User: What is the target, and where does this 63-residue minibinder sit on it?
Target sequence: MRLTICWLYARTMNIYGDRGNVLALVERCRRRGIETEVVEIGVGEPLEPGRCDLFFWGGGQDREQIAAAEDLQGTKGEVLRAEIERGVPLLAVCGGYQLLGRFYRPHEGPELPGLGVFDAWTVAGSRRMIGNVVVDSPDFGELVGFENHSGRTFLGPGARPLGTVRIGYGNNGKDRTEGCRYRNAIGTYLHGPVLPKNPQLADHLIACALALHGWVGSLEPLDDALARVAHEEAVERARVERPTLRRFWPLTRR
Starting binder: MLDFIKKAVKVTKPGEFNETELRLAFKSIVYPEMDEFPEGFEEEFEKRWKEFLKKFKEILEKK

In silico complex, binder last:
């Protein structure tokens, strides 16, 4: 059995170690004898219906987000939305998450249209929300990651959050929501990368992808003791929220 | 860092560890905010990863 993982805008939208999410998915499949193919789909490259079993879309800077937003204005965006409606799992982080909503409104310049998959929208804020973040998800339990974003995301009345912020900022730093879910698509601000520290989320995505092939059952458990150590370490670091962040972050202009 | 190394070694069977997962865990804890390949930083990350891996293996061998 082979899964095709489609990595949207891999060369231009891959900040904060987000490629580690693709690597984690591939490795967890390999450990179960599931073959994977990683297909990069960038600006100007077609997206064919039925080709992809799982989508990943990472964060990017404003210029790269503009290019992706424009690239999705026609047939490619229609296909991506149709695949999400069909139940293809997707993980979108930061910039990718923002462009799956209604729109992204930057400080300057025109609004970037989103795909409209999530009933959500994002407005650029004046301050960056930075730090380790802990989220209580009704579907996935405790999630931990790292956030670094100036965009403030607001959920519409039909939206379903990924979870509730216990420590950190989340979508907007005010309403304590984090991320968004629609069908098997998940948008989140959790970086770091998120999947190695939250193996239950990685396995959920893999299981959704296998279900597209008519697979039924439970994934064989993997020995996740190392992932659990990393998860617990990140949660503890979120609790202390001290100048210790400067010790883990090289002193550079950011 | 040493505390994290010791915790990671404690859950690792001698002679059998997944270097890919260890590297991903290391990245996610030490540099959760950094891209693995920013200019100049990729070299710094690889240096620190090699130091971490060396220390991890030394402690694992004594287990």

Advisor: The target is GatD, a subunit of the bacterial lipid II isoglutaminyl synthase. The site spans target helical residues from Y16 to R31 and from A225 to R237, along with F146 and the stretch from G192 to K197. The binder's first helix lies against target V229 and E233, while its second runs across the site, placing L24 by target P196 and S28 by target K197. All structures and binding effects here are computed, not measured.

User: Does S28K/E33K/E36Y improve predicted binding, or is it a liability?

Advisor: It's a major predicted liability. In the starting binder, S28 makes a backbone hydrogen bond with target K197, E33 rests on target F146, and E36 has no stable contact. The variant cannot be placed reliably on the target. A new lysine beside target K197 might be repelled, but the three mutations can't be separated.

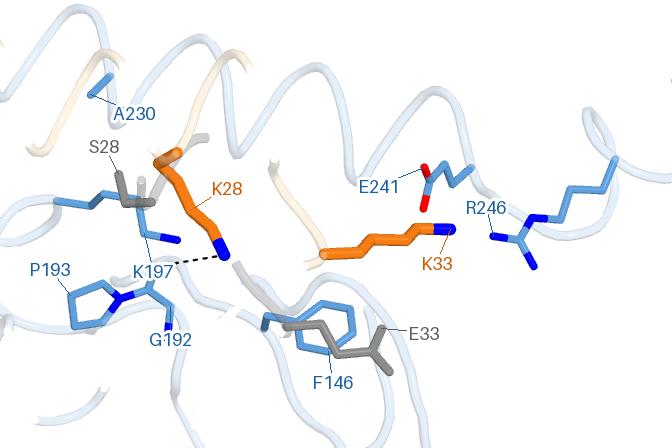
S28K and E33K near target F146 and K197, with old side chains in gray, new ones in orange and target residues in blue. In every panel, a dashed line is a polar contact in that particular model; some don't hold up in repeat predictions, and the text doesn't count them.

User: How does F37V fare against the starting binder?

Advisor: It's predicted to fare better, and becomes the parent sequence. Binder loop residue F37 only grazes target N14, and valine makes no lasting contact. The binder shifts, bringing its Y31 onto target Y16 and G17, while its K7 loses a salt bridge to target E233 and its K27 a hydrogen bond to target G192. The benefit may come from this repositioning.

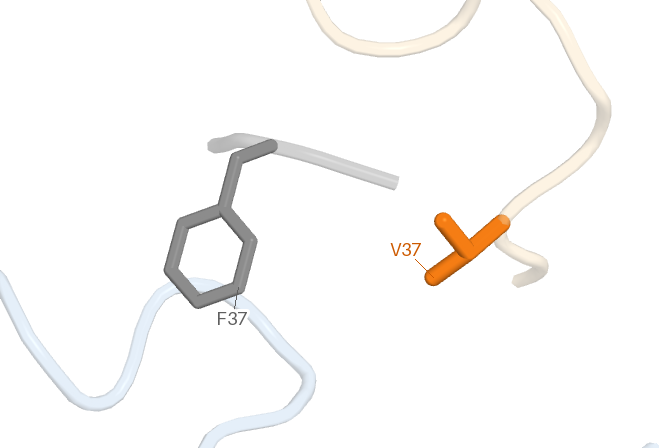
F37V, with the old binder laid onto the new pose and no target residue near enough to draw.

User: What does L24N/E44H do to binding?

Advisor: It sharply weakens predicted binding. Binder L24 nestles among target G20, L23, A24 and P196. Asparagine hydrogen-bonds to the G20 backbone but lets go of L23 and A24. In the binder's third helix, E44H loses just a faint contact with target W249. A polar group in a nonpolar patch is the likelier culprit, though it isn't tested alone.

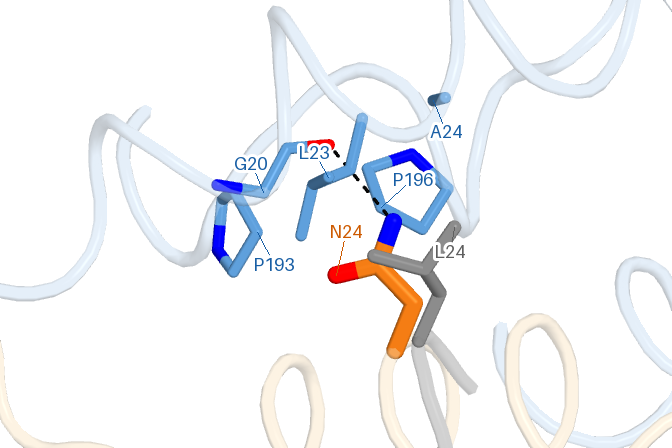
L24N among target G20, L23, A24 and P196.

User: Would I29V be considered an affinity-maturing change?

Advisor: No, it erodes predicted affinity. Both side chains in the binder's second helix touch target A230 and E233, and the backbone hydrogen bond to target R237 persists. The contacts don't explain the loss, though valine, one carbon shorter and less suited to helices, may fit less snugly.

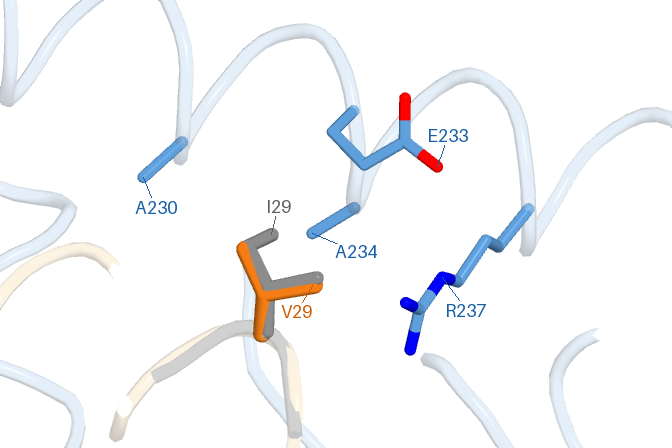
I29V beside target A230, E233, A234 and R237.

User: Is T20F/A25E/S28T a help or a liability?

Advisor: It's a severe liability in the prediction. Binder F20 adds target L23 to its contact with target E27, and T28 reaches target P193 and P196 but loses serine's backbone hydrogen bond to K197. Binder A25 only brushes the target, whereas E25 presses against its P196, L226, A227 and A230. A charge in such nonpolar surroundings could outweigh the extra contacts.

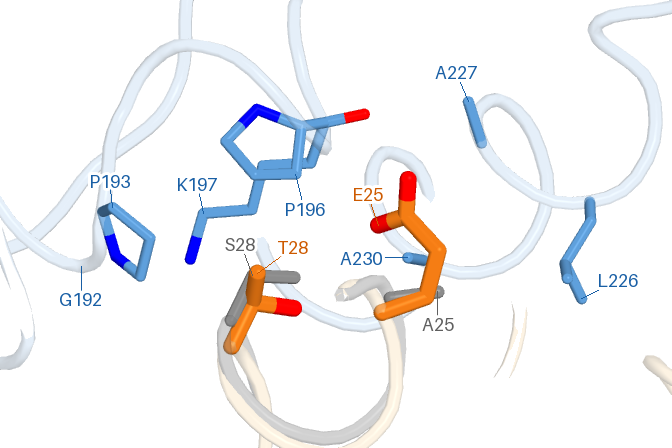
S28T and A25E near target P193, P196, K197, L226 and A230.

User: How does F4M/T20Y/E42W compare with the parent sequence?

Advisor: It's predicted to fare far worse. In the parent, binder F4 covers target V229, A230 and E233, T20 meets target E27, and E42 has no consistent partner. No dependable bound structure emerges for the variant, so there are no new contacts to show which mutation is responsible.

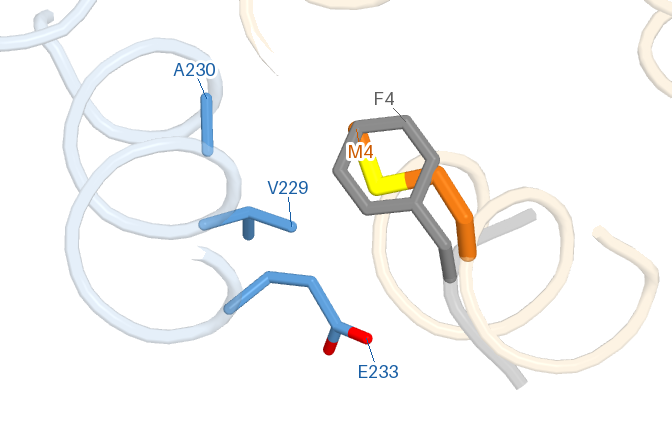
F4M by target V229, A230 and E233.

User: What effect does K7R/A8L/V37D have?

Advisor: It strengthens predicted binding, and all three mutations carry forward. In the binder's first helix, K7 and A8 hardly reach the target. Now R7 forms a salt bridge with target E233, and L8 lies against target L226 and V229. Binder D37 just skims target Y16. Longer side chains plausibly close a gap, pairing charge with charge and nonpolar with nonpolar, but their separate shares are unknown.

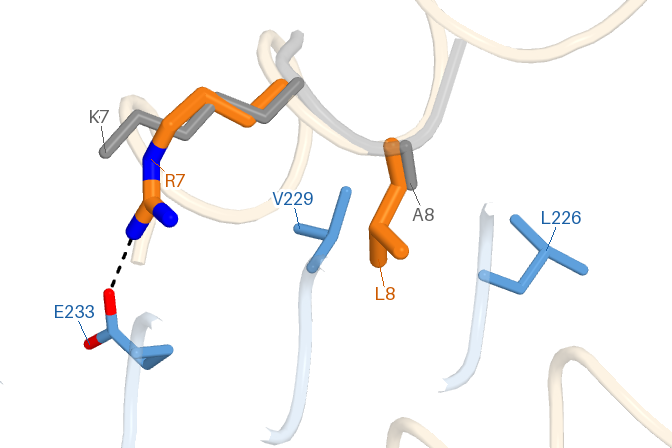
K7R and A8L facing target L226, V229 and E233.

User: Would L22F/F41Y mature affinity?

Advisor: No, predicted affinity falls. Binder position 22 touches target L226 as either leucine or phenylalanine, so the ring finds no new partner. In the third helix, binder F41 leans on target Y16, a contact that tyrosine fails to hold. That loss may matter, although the added bulk at 22 could contribute too.

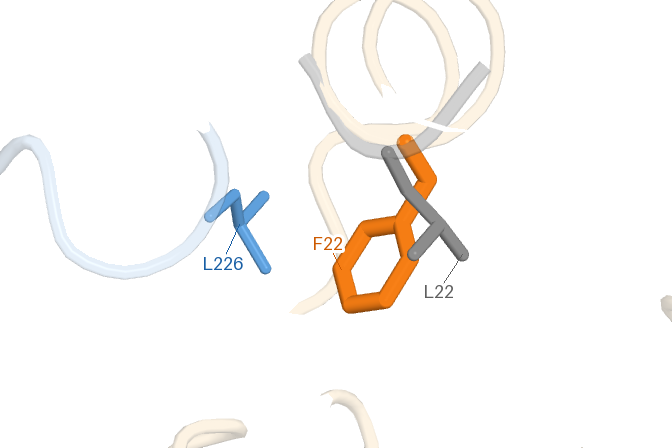
L22F next to target L226.

User: Does T20N improve binding or hurt it?

Advisor: Neither; it's about neutral in the prediction, and the parent sequence stays. Binder N20 keeps threonine's contact with target E27 and adds a hydrogen bond to it. Such a bond may gain little because it replaces ones both groups could make with water.

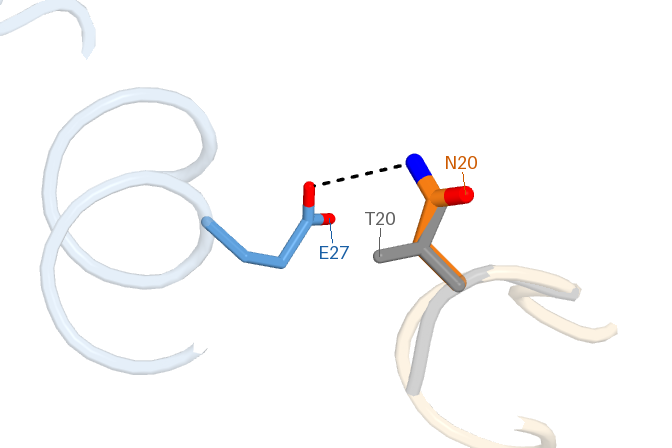
T20N next to target E27.

User: How does K27L/P38S fare against the parent sequence?

Advisor: It's predicted to fare better, and becomes the new parent. Binder position 27 stays on target P193, where leucine offers a nonpolar surface without lysine's charge. In the binder's loop, S38 gives up proline's contact with target Y16, while binder E42 and F45 settle against that tyrosine. Either the better match at 27 or the rearrangement could account for the gain.

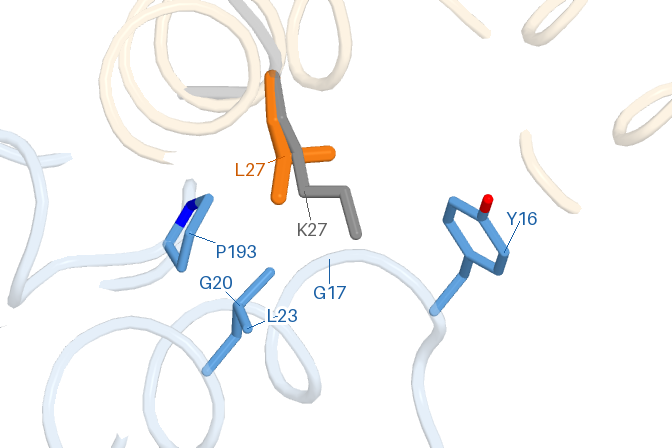
K27L near target G17, G20, L23 and P193.

User: What does L22V/Y31R do to binding?

Advisor: It weakens predicted binding. Binder position 22 makes only glancing contact with target L226, before and after. Binder Y31 spans target Y16, G17 and G192, but arginine keeps only G17. Glycines leave backbone exposed for a flat ring to rest on, so losing the ring is a plausible cause, though L22V may share the blame.

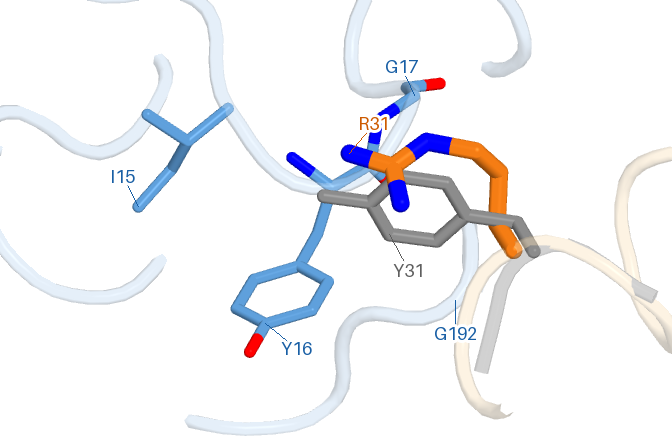
Y31R by target Y16, G17 and G192.

User: Is L24M/S28H affinity-maturing?

Advisor: No, it erodes predicted affinity considerably. Binder M24 retains target L23, A24 and P196 but loses G20. Binder H28 hydrogen-bonds to the backbone of target K197 and extends to target P196 and A230, while neighboring binder I29 loses A230. The ring may crowd a space that suits serine, or methionine may fit less well than leucine.

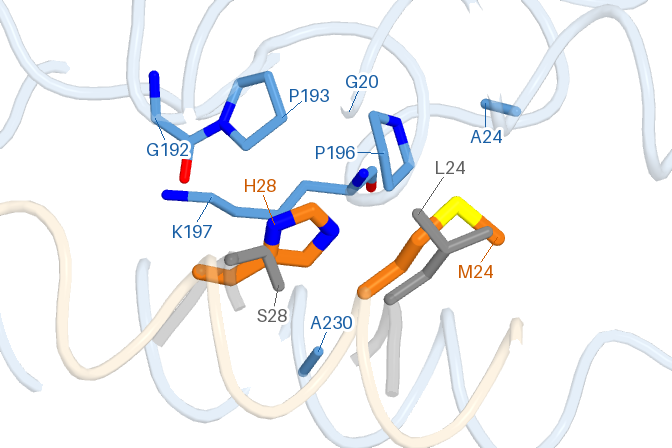
S28H and L24M near target G20, A24, P196, K197 and A230.

User: Is Y31F an improvement or a liability?

Advisor: Neither; predicted binding is about level, so the parent keeps tyrosine. Binder F31 still lies on target Y16 and G17, though it no longer reaches G192. The hydroxyl therefore seems dispensable, which fits the idea that the ring is what counts here.

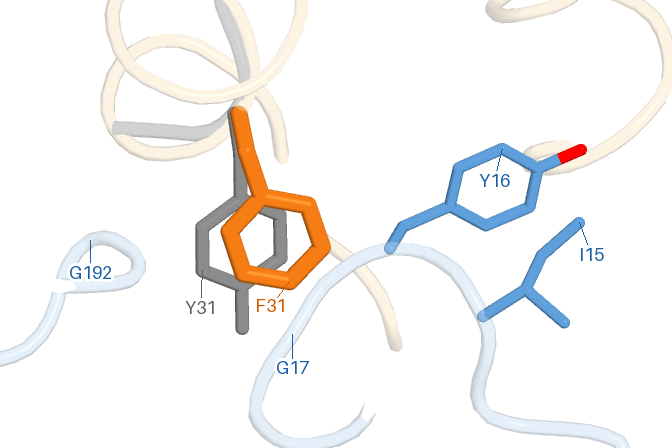
Y31F by target Y16, G17 and G192.

User: Briefly, how does L24W/F41Y compare with the parent sequence?

Advisor: It's predicted to fare much worse. Binder W24 loses target G20 and reaches target E27, which binder T20 and E21 stop touching. This time binder Y41 keeps phenylalanine's contact with target Y16. Tryptophan may be too bulky and displace the start of the second helix, though F41Y also appeared in an earlier unfavorable variant.

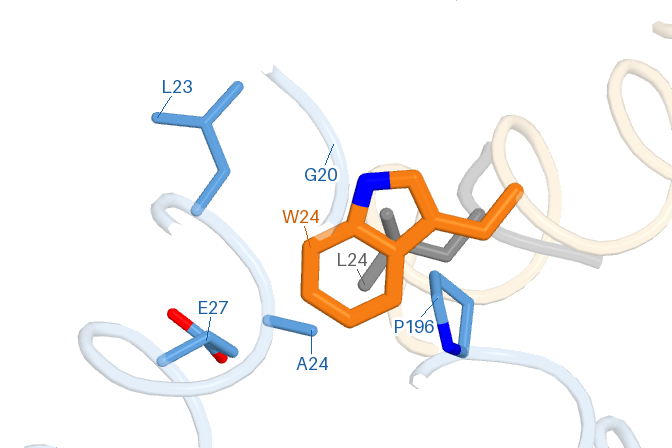
L24W among target G20, L23, A24, E27 and P196.

User: What happens to binding with L24E/Y31A/E33G?

Advisor: It's predicted to weaken. Binder E24 keeps target A24 and P196 but loses G20 and L23. Binder A31 scarcely reaches target Y16 and G192, where tyrosine lay, and G33 forfeits the parent's salt bridge to target R237. Each mutation removes contacts, so none can be singled out.

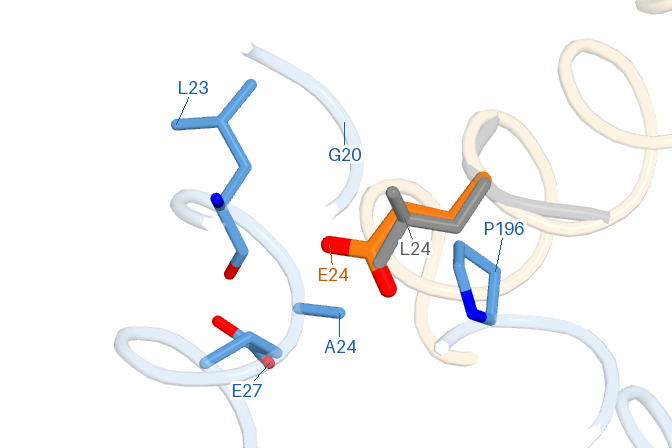
L24E among target G20, L23, A24 and P196.

User: Would L8I/L24T/I29H count as affinity maturation?

Advisor: No, predicted affinity drops steeply. Binder I8 preserves the contacts with target L226 and V229, but T24 loses target G20 and A24. Binder H29 hydrogen-bonds to target E233 and, through the backbone, to R237, while leaving A230 and A234. Binder R7 also loses its salt bridge to E233. The new polar bonds probably can't repay the lost packing.

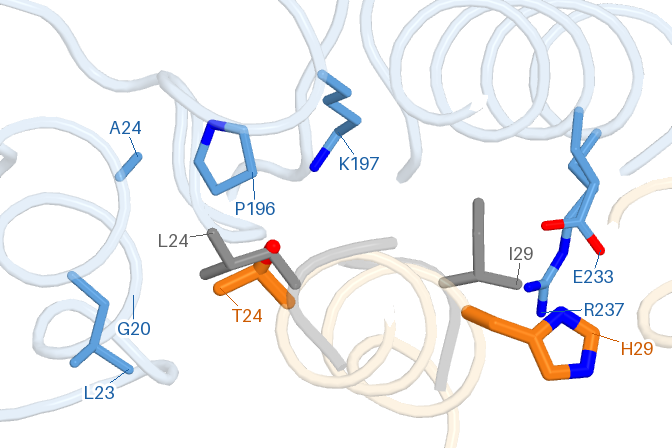
I29H and L24T near target L23, P196, E233 and R237.

User: Which design comes out best overall, and what does this target want from a binder?

Advisor: The best carries K7R/A8L/K27L/F37D/P38S relative to the start. It is predicted to bind far better, with a confidently modelled interface.
Final binder: MLDFIKRLVKVTKPGEFNETELRLAFLSIVYPEMDEDSEGFEEEFEKRWKEFLKKFKEILEKK

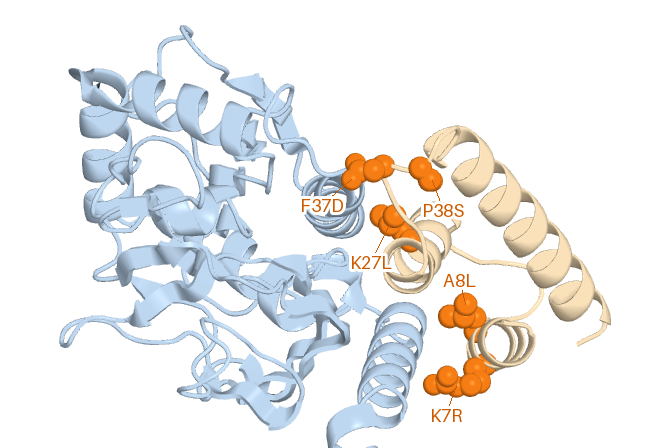
The final complex, with the target in pale blue, the binder in pale orange and side chains that differ from the start as orange spheres.

The predictions favor a well-fitted nonpolar center on the binder's second helix: L24 against target G20, L23, A24 and P196, L27 on target P193, and I29 on target A230 and A234. They also favor a small serine at 28 beside target K197, and an aromatic ring, tyrosine or phenylalanine, at 31 over target Y16 and G17.

On the first helix, the favored design sets F4, L8 and V11 around target V229. Its F41, E42 and F45 gather on target Y16 from the third helix. Charges find complementary partners around this core, with binder R7, E21, E33 and E42 pairing with target E233, R31, R237 and R19, respectively. Binder position 20 accepts threonine or asparagine.

The predictions argue against shortening binder I29 or restoring phenylalanine at 37. Replacing L24, enlarging S28, putting a charge at 25 and removing the ring at 31 also look unfavorable, though each appears only alongside other mutations. Extra contacts or hydrogen bonds are no guarantee of better predicted binding, especially when they cost nonpolar packing.